# Substitutions in a minibinder against an HMA domain-containing protein

The target is an HMA domain-containing protein from Bacteroidia.

Target sequence: MKKIITLFAVIALSTGIGFAQKQQKKEKKQEVIEFTLNEEICQNCKRKIDNNIAFEKGVTGITYGKDGSTVQIRYRTDRTDPEKLQLAFEKVKLEVVEAKPIEQPAKKK

Starting binder sequence: SAEERKREYAAQLEMLSEIFYRLKAEIEQVPESDKERREELLQQLQQVYNAFSSAVDDYLDEFPDPDASRMRQDIKDALKRLQNQ

Predicted structure:
Amino acid sequence: MKKIITLFAVIALSTGIGFAQKQQKKEKKQEVIEFTLNEEICQNCKRKIDNNIAFEKGVTGITYGKDGSTVQIRYRTDRTDPEKLQLAFEKVKLEVVEAKPIEQPAKKK
Amino acid sequence: SAEERKREYAAQLEMLSEIFYRLKAEIEQVPESDKERREELLQQLQQVYNAFSSAVDDYLDEFPDPDASRMRQDIKDALKRLQNQ
Repeated sequence: MKKIITLFAVIALSTGIGFAQKQQKKEKKQEVIEFTLNEEICQNCKRKIDNNIAFEKGVTGITYGKDGSTVQIRYRTDRTDPEKLQLAFEKVKLEVVEAKPIEQPAKKK
Repeated sequence: SAEERKREYAAQLEMLSEIFYRLKAEIEQVPESDKERREELLQQLQQVYNAFSSAVDDYLDEFPDPDASRMRQDIKDALKRLQNQ
């Protein structure tokens, strides 16, 4: 019974949290930065990113590119910025060769 | 009022924490051979953690509370453990 509700809880999570935060911080914005690494993102690289960059202050999402060398980081602009995020990659020895802002498509409703 | 907002934050953090642990219980029932389902649940767990952590940041900016920081650390540690299985 409760296990089936888990999927609905995730959907309700998105709406519930967003409402409370929007009431307080309508001006808060999230942006997406796409980092290109100097090598393909293998399983070890994904593990490093999932264990470290995903937990950086302000990070709200990570999406790996299908080309295998890019990763998009969604972040709160009041908590972090692309320079700090790039430093986080370098701290786990992942070399960033390009950082490109991505216009927010407001996708995946 | 500040008291009402603090209660709303606390209720949100509790709800997100409950969702996280429900998803954790679900992934623990998934066979390791079902990599696709496991990856899907790990992504959901990560999304819940990110939402929780963002809510903790907003909460702590207005209401210092070491228990909220500890809850975030516990959830982070649990998620990292699952990612390393």

All structures and binding outcomes here are computational predictions; none comes from an experimental measurement.

## Tyr49Trp

In the starting design, our initial reference, binder Tyr49 on helix 2 rests against target Phe55. For binding, is Tyr49Trp an upgrade or a downgrade?

Result: Neither; a predicted sideways move, so the reference stays. Tryptophan still lies against Phe55, though the binder shifts position. Either aromatic side chain seems able to make this contact.

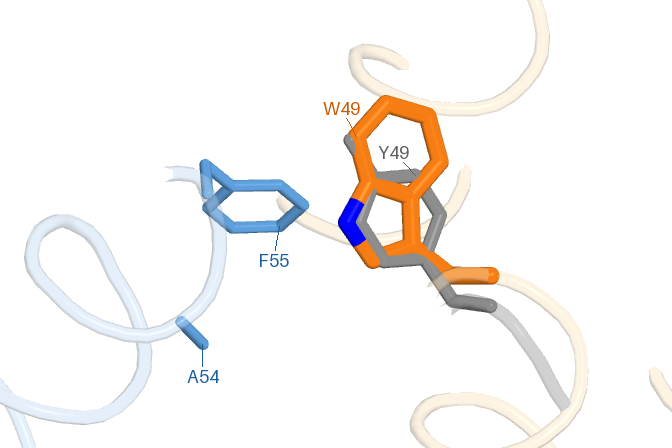
Tyr49Trp, with the old side chain in gray, the new one in orange, and target Ala54 and Phe55 in blue. Only one of the repeated predictions is pictured each time, with dashes for its possible hydrogen bonds; a bond that most other predictions lack is treated as absent in the text.

## Arg5Glu/Asp61Glu

Binder Arg5 on helix 1 has no stable target contact, while Asp61 on helix 2 forms a salt bridge with target Arg79. Would you estimate that this pair strengthens, weakens or preserves binding?

Result: Weakens it greatly, by this estimate. The mutant cannot be placed reliably on the target. The longer acid at position 61 may fit poorly, or the charge reversal at position 5 may matter; their effects cannot be separated.

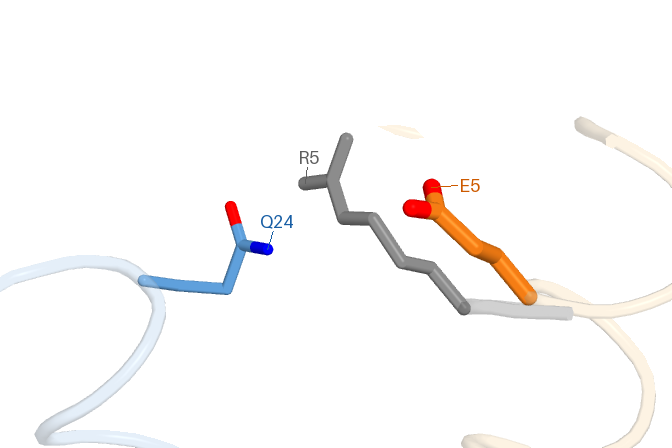
Arg5Glu with target Gln24, the mutant overlaid on the reference pose.

## Asp61Gln

Binder Asp61 now changes alone, giving target Arg79 a neutral amide in place of an acidic partner. Does Asp61Gln make this a weaker binder?

Result: Yes, it is predicted to be weaker. The binding arrangement is uncertain, but glutamine cannot form a salt bridge, so the lost charge is a plausible cause. Its extra length may also contribute.

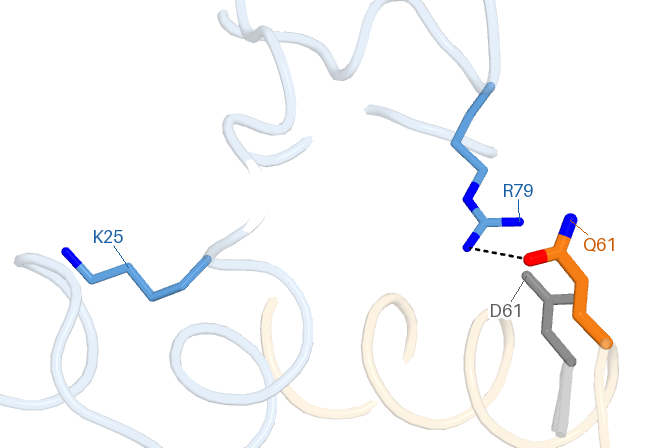
Asp61Gln with target Lys25 and Arg79.

## Asp61Glu/Lys80Arg

Both substitutions preserve charge. Binder Asp61 pairs with target Arg79, and binder Lys80 on helix 3 lies against target Phe55 while hydrogen bonding to the backbone of target Asn51. Does this mutant improve, impair or maintain binding?

Result: It likely impairs binding, according to the prediction. No dependable pose emerges. Side-chain length and shape may matter as well as charge, although neither substitution can be blamed individually.

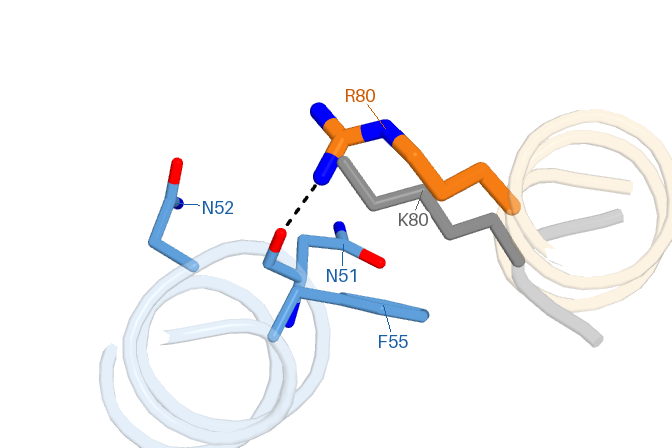
Lys80Arg with target Asn51, Asn52 and Phe55.

## Glu26Arg/Asn50Val

Binder Glu26 on helix 1 only grazes target Thr6. Binder Asn50 on helix 2 sits against target Thr60 and hydrogen bonds to its backbone. Would this pair hurt how the binder sticks?

Result: Yes, it is predicted to hurt, and the mutant's placement is unresolved. Valine's side chain cannot hydrogen bond and may be too short to compensate through packing. The charge reversal at position 26 could also play a part.

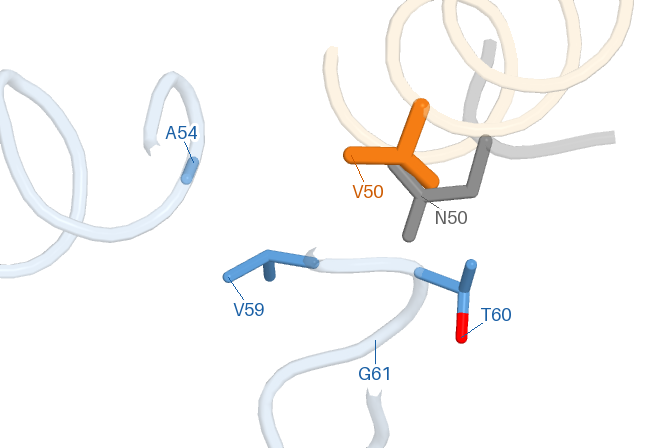
Asn50Val with target Ala54, Val59, Thr60 and Gly61.

## Tyr9Ser/Asp57Leu

Binder Tyr9 on helix 1 makes no lasting target contact, whereas Asp57 on helix 2 leans against target Arg79. What is the effect of this pair on binding?

Result: Negative, with a large predicted loss. There is no trustworthy pose to inspect. Leucine removes a negative charge beside the target's arginine, and losing the tyrosine ring might loosen the binder's own fold. Either could be responsible.

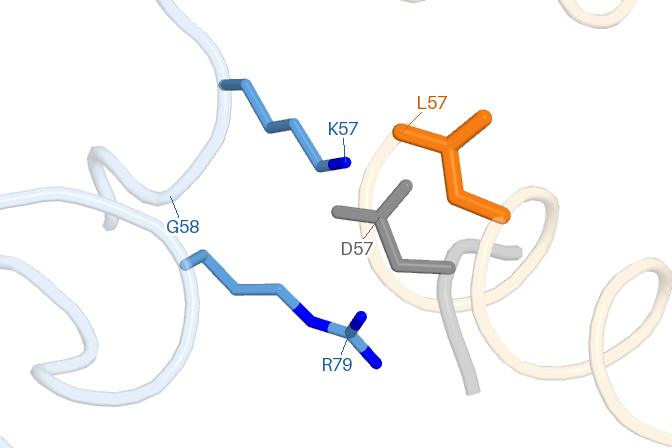
Asp57Leu with target Lys57, Gly58 and Arg79, the mutant overlaid on the reference pose.

## Asn84Ser

Near the end of helix 3, binder Asn84 hydrogen bonds to target Arg47 and Asn51. Is Asn84Ser an upgrade or a downgrade?

Result: Neither; predicted binding is about the same, and the starting design remains the reference. The binder shifts, and the shorter serine finds no consistent partner. The asparagine's hydrogen bonds therefore appear dispensable, perhaps because water readily replaces them.

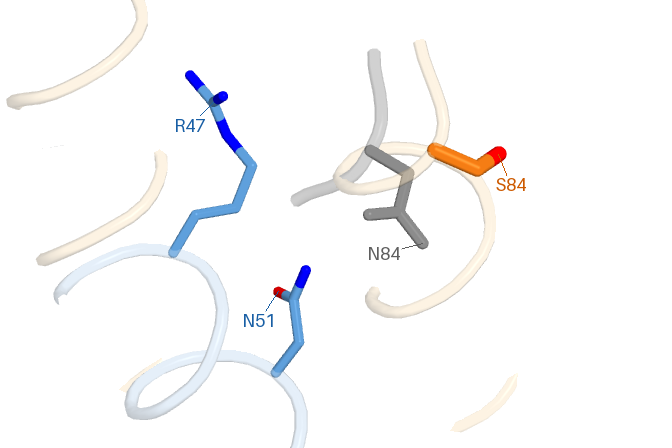
Asn84Ser with target Arg47 and Asn51.

## Gln46Arg/Asp74Glu

Binder Gln46 on helix 2 lightly brushes target Asp50, Ala54 and Phe55. Binder Asp74 on helix 3 has no regular target partner. What is your best estimate: does this pair strengthen, weaken or preserve binding?

Result: Strengthens it greatly, by this estimate. The mutant becomes the reference, and both substitutions are carried forward.

Binder Arg46 forms a salt bridge with target Asp50. The pose also changes, and binder Gln83 gains hydrogen bonds to target Asn51 and the backbone of Asp50. Because binder Glu74 still makes no steady contact, arginine is the likelier contributor, though the pair does not isolate it.

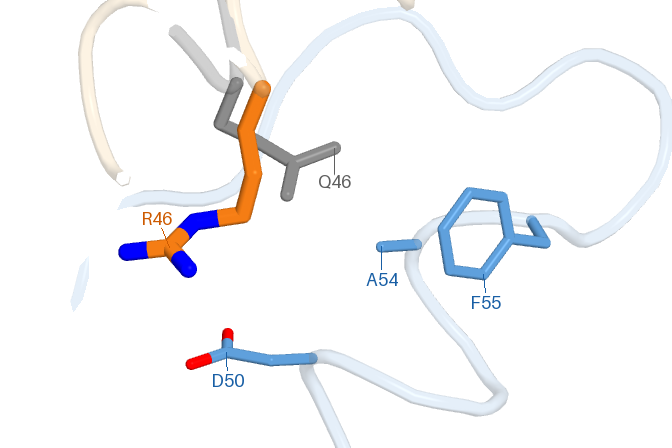
Gln46Arg with target Asp50, Ala54 and Phe55.

## Leu23Lys

Binder Leu23 on helix 1 touches target Thr6 in the starting design but has no persistent contact in the new reference. Does Leu23Lys make this a weaker binder?

Result: Yes, weaker in the prediction. Lysine gains no stable partner, and the binder moves. The contacts do not explain the loss; a charge replacing leucine might disturb packing between the binder's helices.

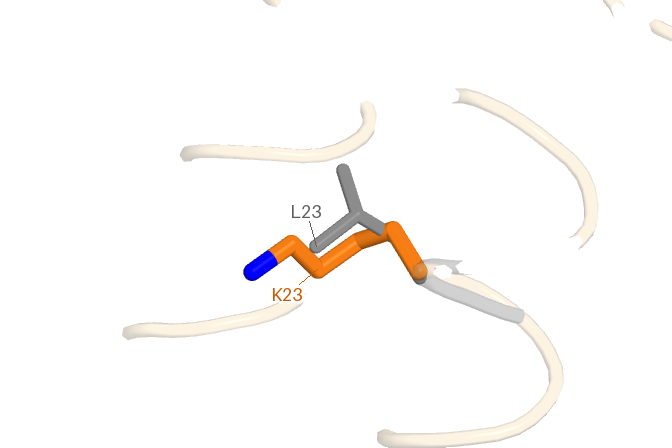
Leu23Lys, with the reference binder overlaid on the new pose and no target residue near enough to draw.

## Arg5Leu/Arg46Lys

Binder Arg5 makes glancing contact with target Gln23, and binder Arg46 holds the salt bridge to target Asp50. Do these substitutions improve, impair or maintain binding?

Result: They are expected to impair it. Leu5 has no steady contact, yet Lys46 keeps the bridge and binder Glu62 gains one to target Lys26. Salt bridges alone therefore do not account for the outcome. Arginine's broad, flat charged group may suit Asp50 better, but position 5 could also be responsible.

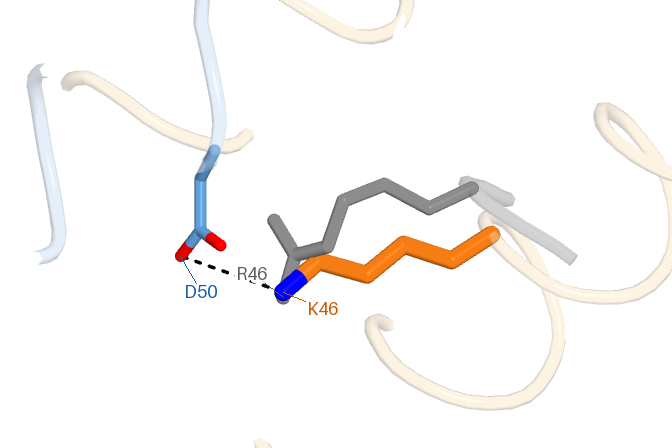
Arg46Lys with target Asp50.

## Leu16Ile

Binder Leu16 on helix 1 meets target Leu13 in the starting design but lacks a stable contact in the reference. Would Leu16Ile hurt how the binder sticks?

Result: No, the prediction shows no real effect, and the reference is kept. Isoleucine does not engage the target consistently either. Preserving size and hydrophobicity at such a position probably changes little.

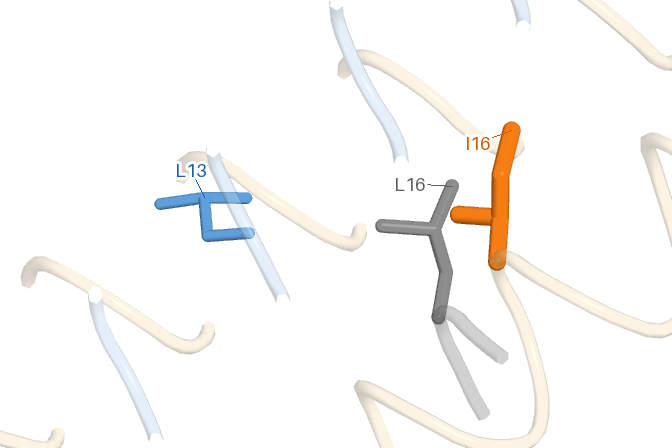
Leu16Ile with target Leu13.

## Ile19Arg/Gln83Leu

Binder Ile19 on helix 1 has no regular target partner. Binder Gln83 on helix 3 rests against target Asp50 and hydrogen bonds to that residue's backbone and to target Asn51, while its own backbone bonds to target Arg47. How does this pair affect binding?

Result: Negatively, and by a wide predicted margin. Leu83 touches target Asn51 and Phe55 without those hydrogen bonds, and Arg19 finds no partner. In the shifted pose, binder Asn50 also loses its bond to target Thr60. Lost polar contacts are a plausible cause, though arginine could also disturb the fold.

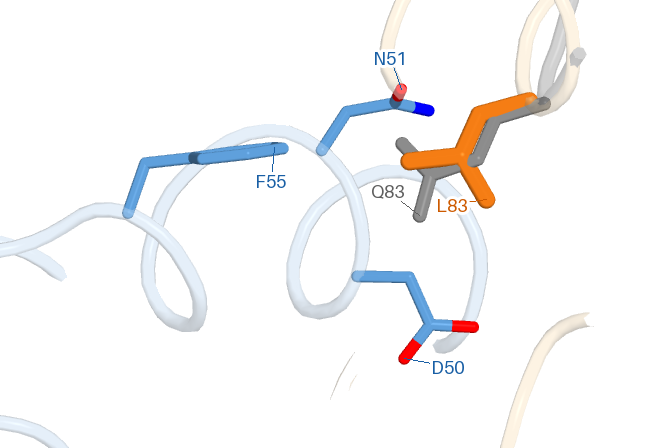
Gln83Leu with target Asp50, Asn51 and Phe55, the reference binder overlaid on the new pose.

## Ser54Arg

Binder Ser54 on helix 2 hydrogen bonds to target Arg76 through both its side chain and its backbone. Is Ser54Arg an upgrade or a downgrade?

Result: A large predicted downgrade. The mutant has no convincing position on the target. A likely reason is repulsion, since the substitution brings a positive charge next to target Arg76.

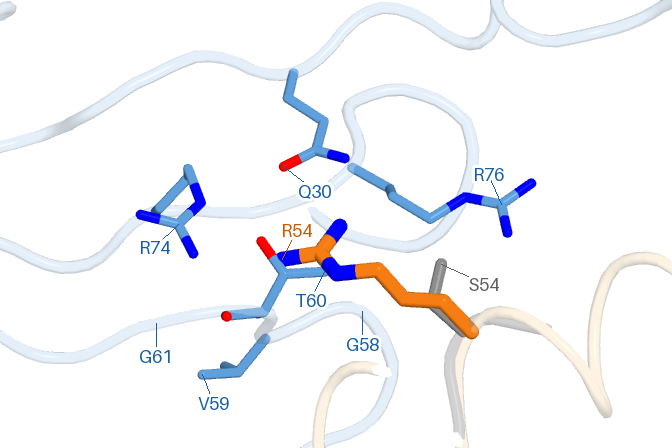
Ser54Arg with nearby target residues including Thr60, Arg74 and Arg76, the mutant overlaid on the reference pose.

## Arg70Gln/Gln83Leu

On binder helix 3, Arg70 lacks a lasting target contact, while Gln83 bonds to target Arg47, Asp50 and Asn51. Would you estimate that this pair strengthens, weakens or preserves binding?

Result: Weakens it sharply, by this estimate. Gln70 remains unengaged, the pose shifts, and Leu83 again lies against target Asn51 and Phe55 without hydrogen bonding. Similar losses with different companions point toward Gln83Leu, although it is not tested alone.

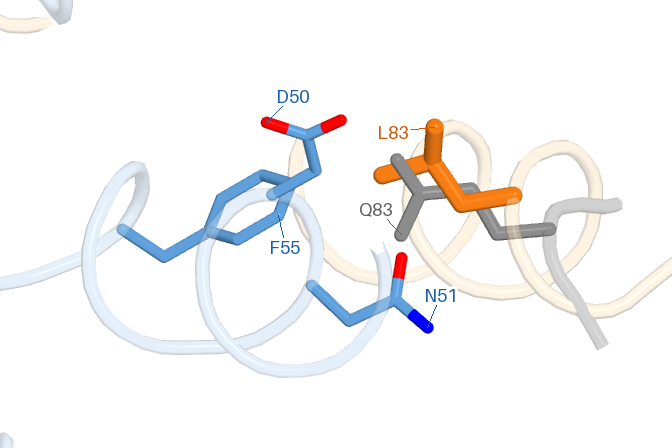
Gln83Leu with target Asp50, Asn51 and Phe55.

## Tyr49Phe/Gln83Thr

Binder Tyr49, which contacts target Phe55, loses its hydroxyl. Binder Gln83, which reaches target Asp50 and Asn51, becomes shorter but stays polar. Does this make a weaker binder?

Result: Yes, it is predicted to be much weaker. Phe49 keeps the aromatic contact in an altered pose, whereas Thr83 only rests against target Asn51. Threonine probably lacks the reach for glutamine's hydrogen bonds, though a cost at position 49 cannot be excluded.

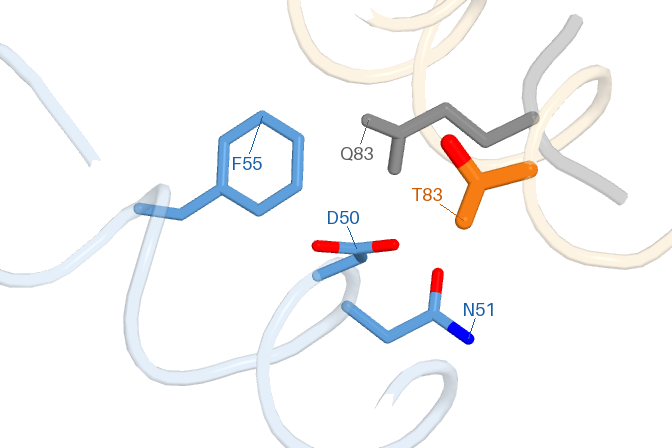
Gln83Thr with target Asp50, Asn51 and Phe55.

## Gln12Ser/Ser54Trp

Binder Gln12 on helix 1 skims target Phe19, and binder Ser54 hydrogen bonds to target Arg76. Does this pair improve, impair or maintain binding?

Result: It is expected to maintain binding, so the reference stands. Trp54 keeps the backbone bond to Arg76 and spreads against target Lys28, Gln30, Thr60 and Arg76. Binder Ser12 has no steady contact, and binder Gln83 loses its packing against target Asp50. Gains and losses may cancel. Tolerance of tryptophan suggests that arginine's problem here is charge more than bulk.

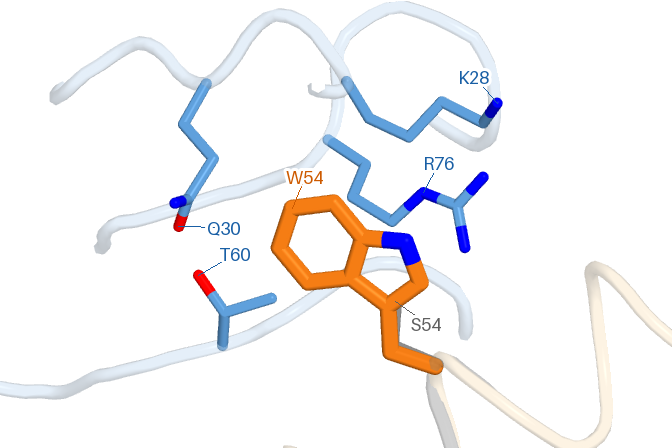
Ser54Trp with target Lys28, Gln30, Thr60 and Arg76, the reference binder overlaid on the new pose.

## Asn50Phe

Binder Asn50 touches target Thr60 and hydrogen bonds to its backbone. Would Asn50Phe hurt how the binder sticks?

Result: No, it is predicted to help greatly, and this mutant becomes the reference. The binder shifts, and the ring settles against target Ala54, Val59, Thr60, Gly61 and Ile62. Covering this largely nonpolar patch probably outweighs the lost hydrogen bond. The valine tried earlier, alongside Glu26Arg, may be too small to span it.

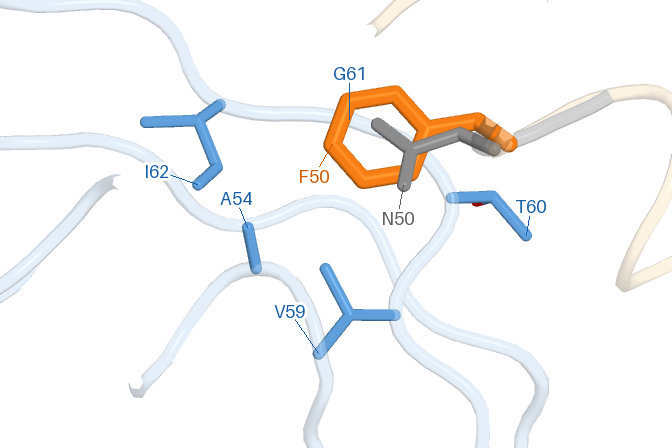
Asn50Phe with target Ala54, Val59, Thr60, Gly61 and Ile62.

## Gln46Arg/Asn50Phe/Asp74Glu

The best design overall carries these three substitutions. It is predicted to bind far better than the starting design, and its interface is modelled with confidence.

Final binder sequence: SAEERKREYAAQLEMLSEIFYRLKAEIEQVPESDKERREELLQQLRQVYFAFSSAVDDYLDEFPDPDASRMRQEIKDALKRLQNQ

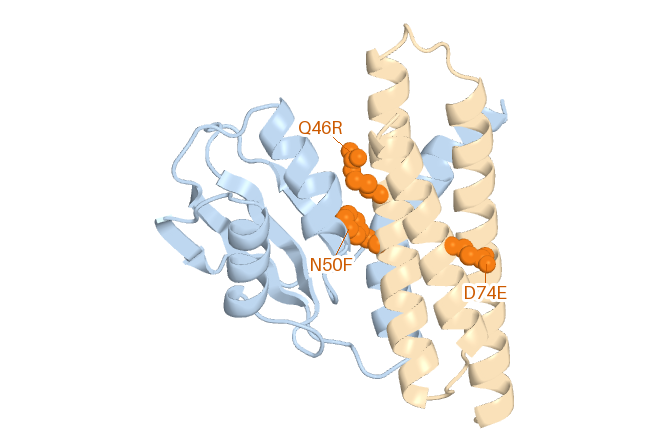
The final complex, with the target pale blue, the binder pale orange and the side chains of Gln46Arg/Asn50Phe/Asp74Glu as orange spheres.

## What this target wants from a binder

The predictions favor a nonpolar center flanked by polar contacts, presented by binder helices 2 and 3. The clearest single gain is phenylalanine at binder position 50, covering target Ala54 and Val59 through Ile62. Nearby, an aromatic residue at binder position 49 joins Lys76, Leu79 and Lys80 around target Phe55.

On one flank, the predictions favor arginine at binder position 46 to pair with target Asp50, and glutamine at 83 to reach the Asp50 backbone and target Asn51. Both preferences are inferred from paired substitutions. On the other flank, binder Asp57, Asp58 and Asp61 complement target Arg76 and Arg79, while binder position 54 accepts an uncharged serine or tryptophan.

The predictions argue against a positive charge at binder position 54, removing the acids facing target Arg79, and shorter or nonpolar side chains at 83. Keeping the same charge does not guarantee a neutral outcome. Neither does a lack of target contact: Leu16Ile is tolerated, but Leu23Lys lowers predicted binding, so the hydrophobic positions of helix 1 are probably best kept hydrophobic.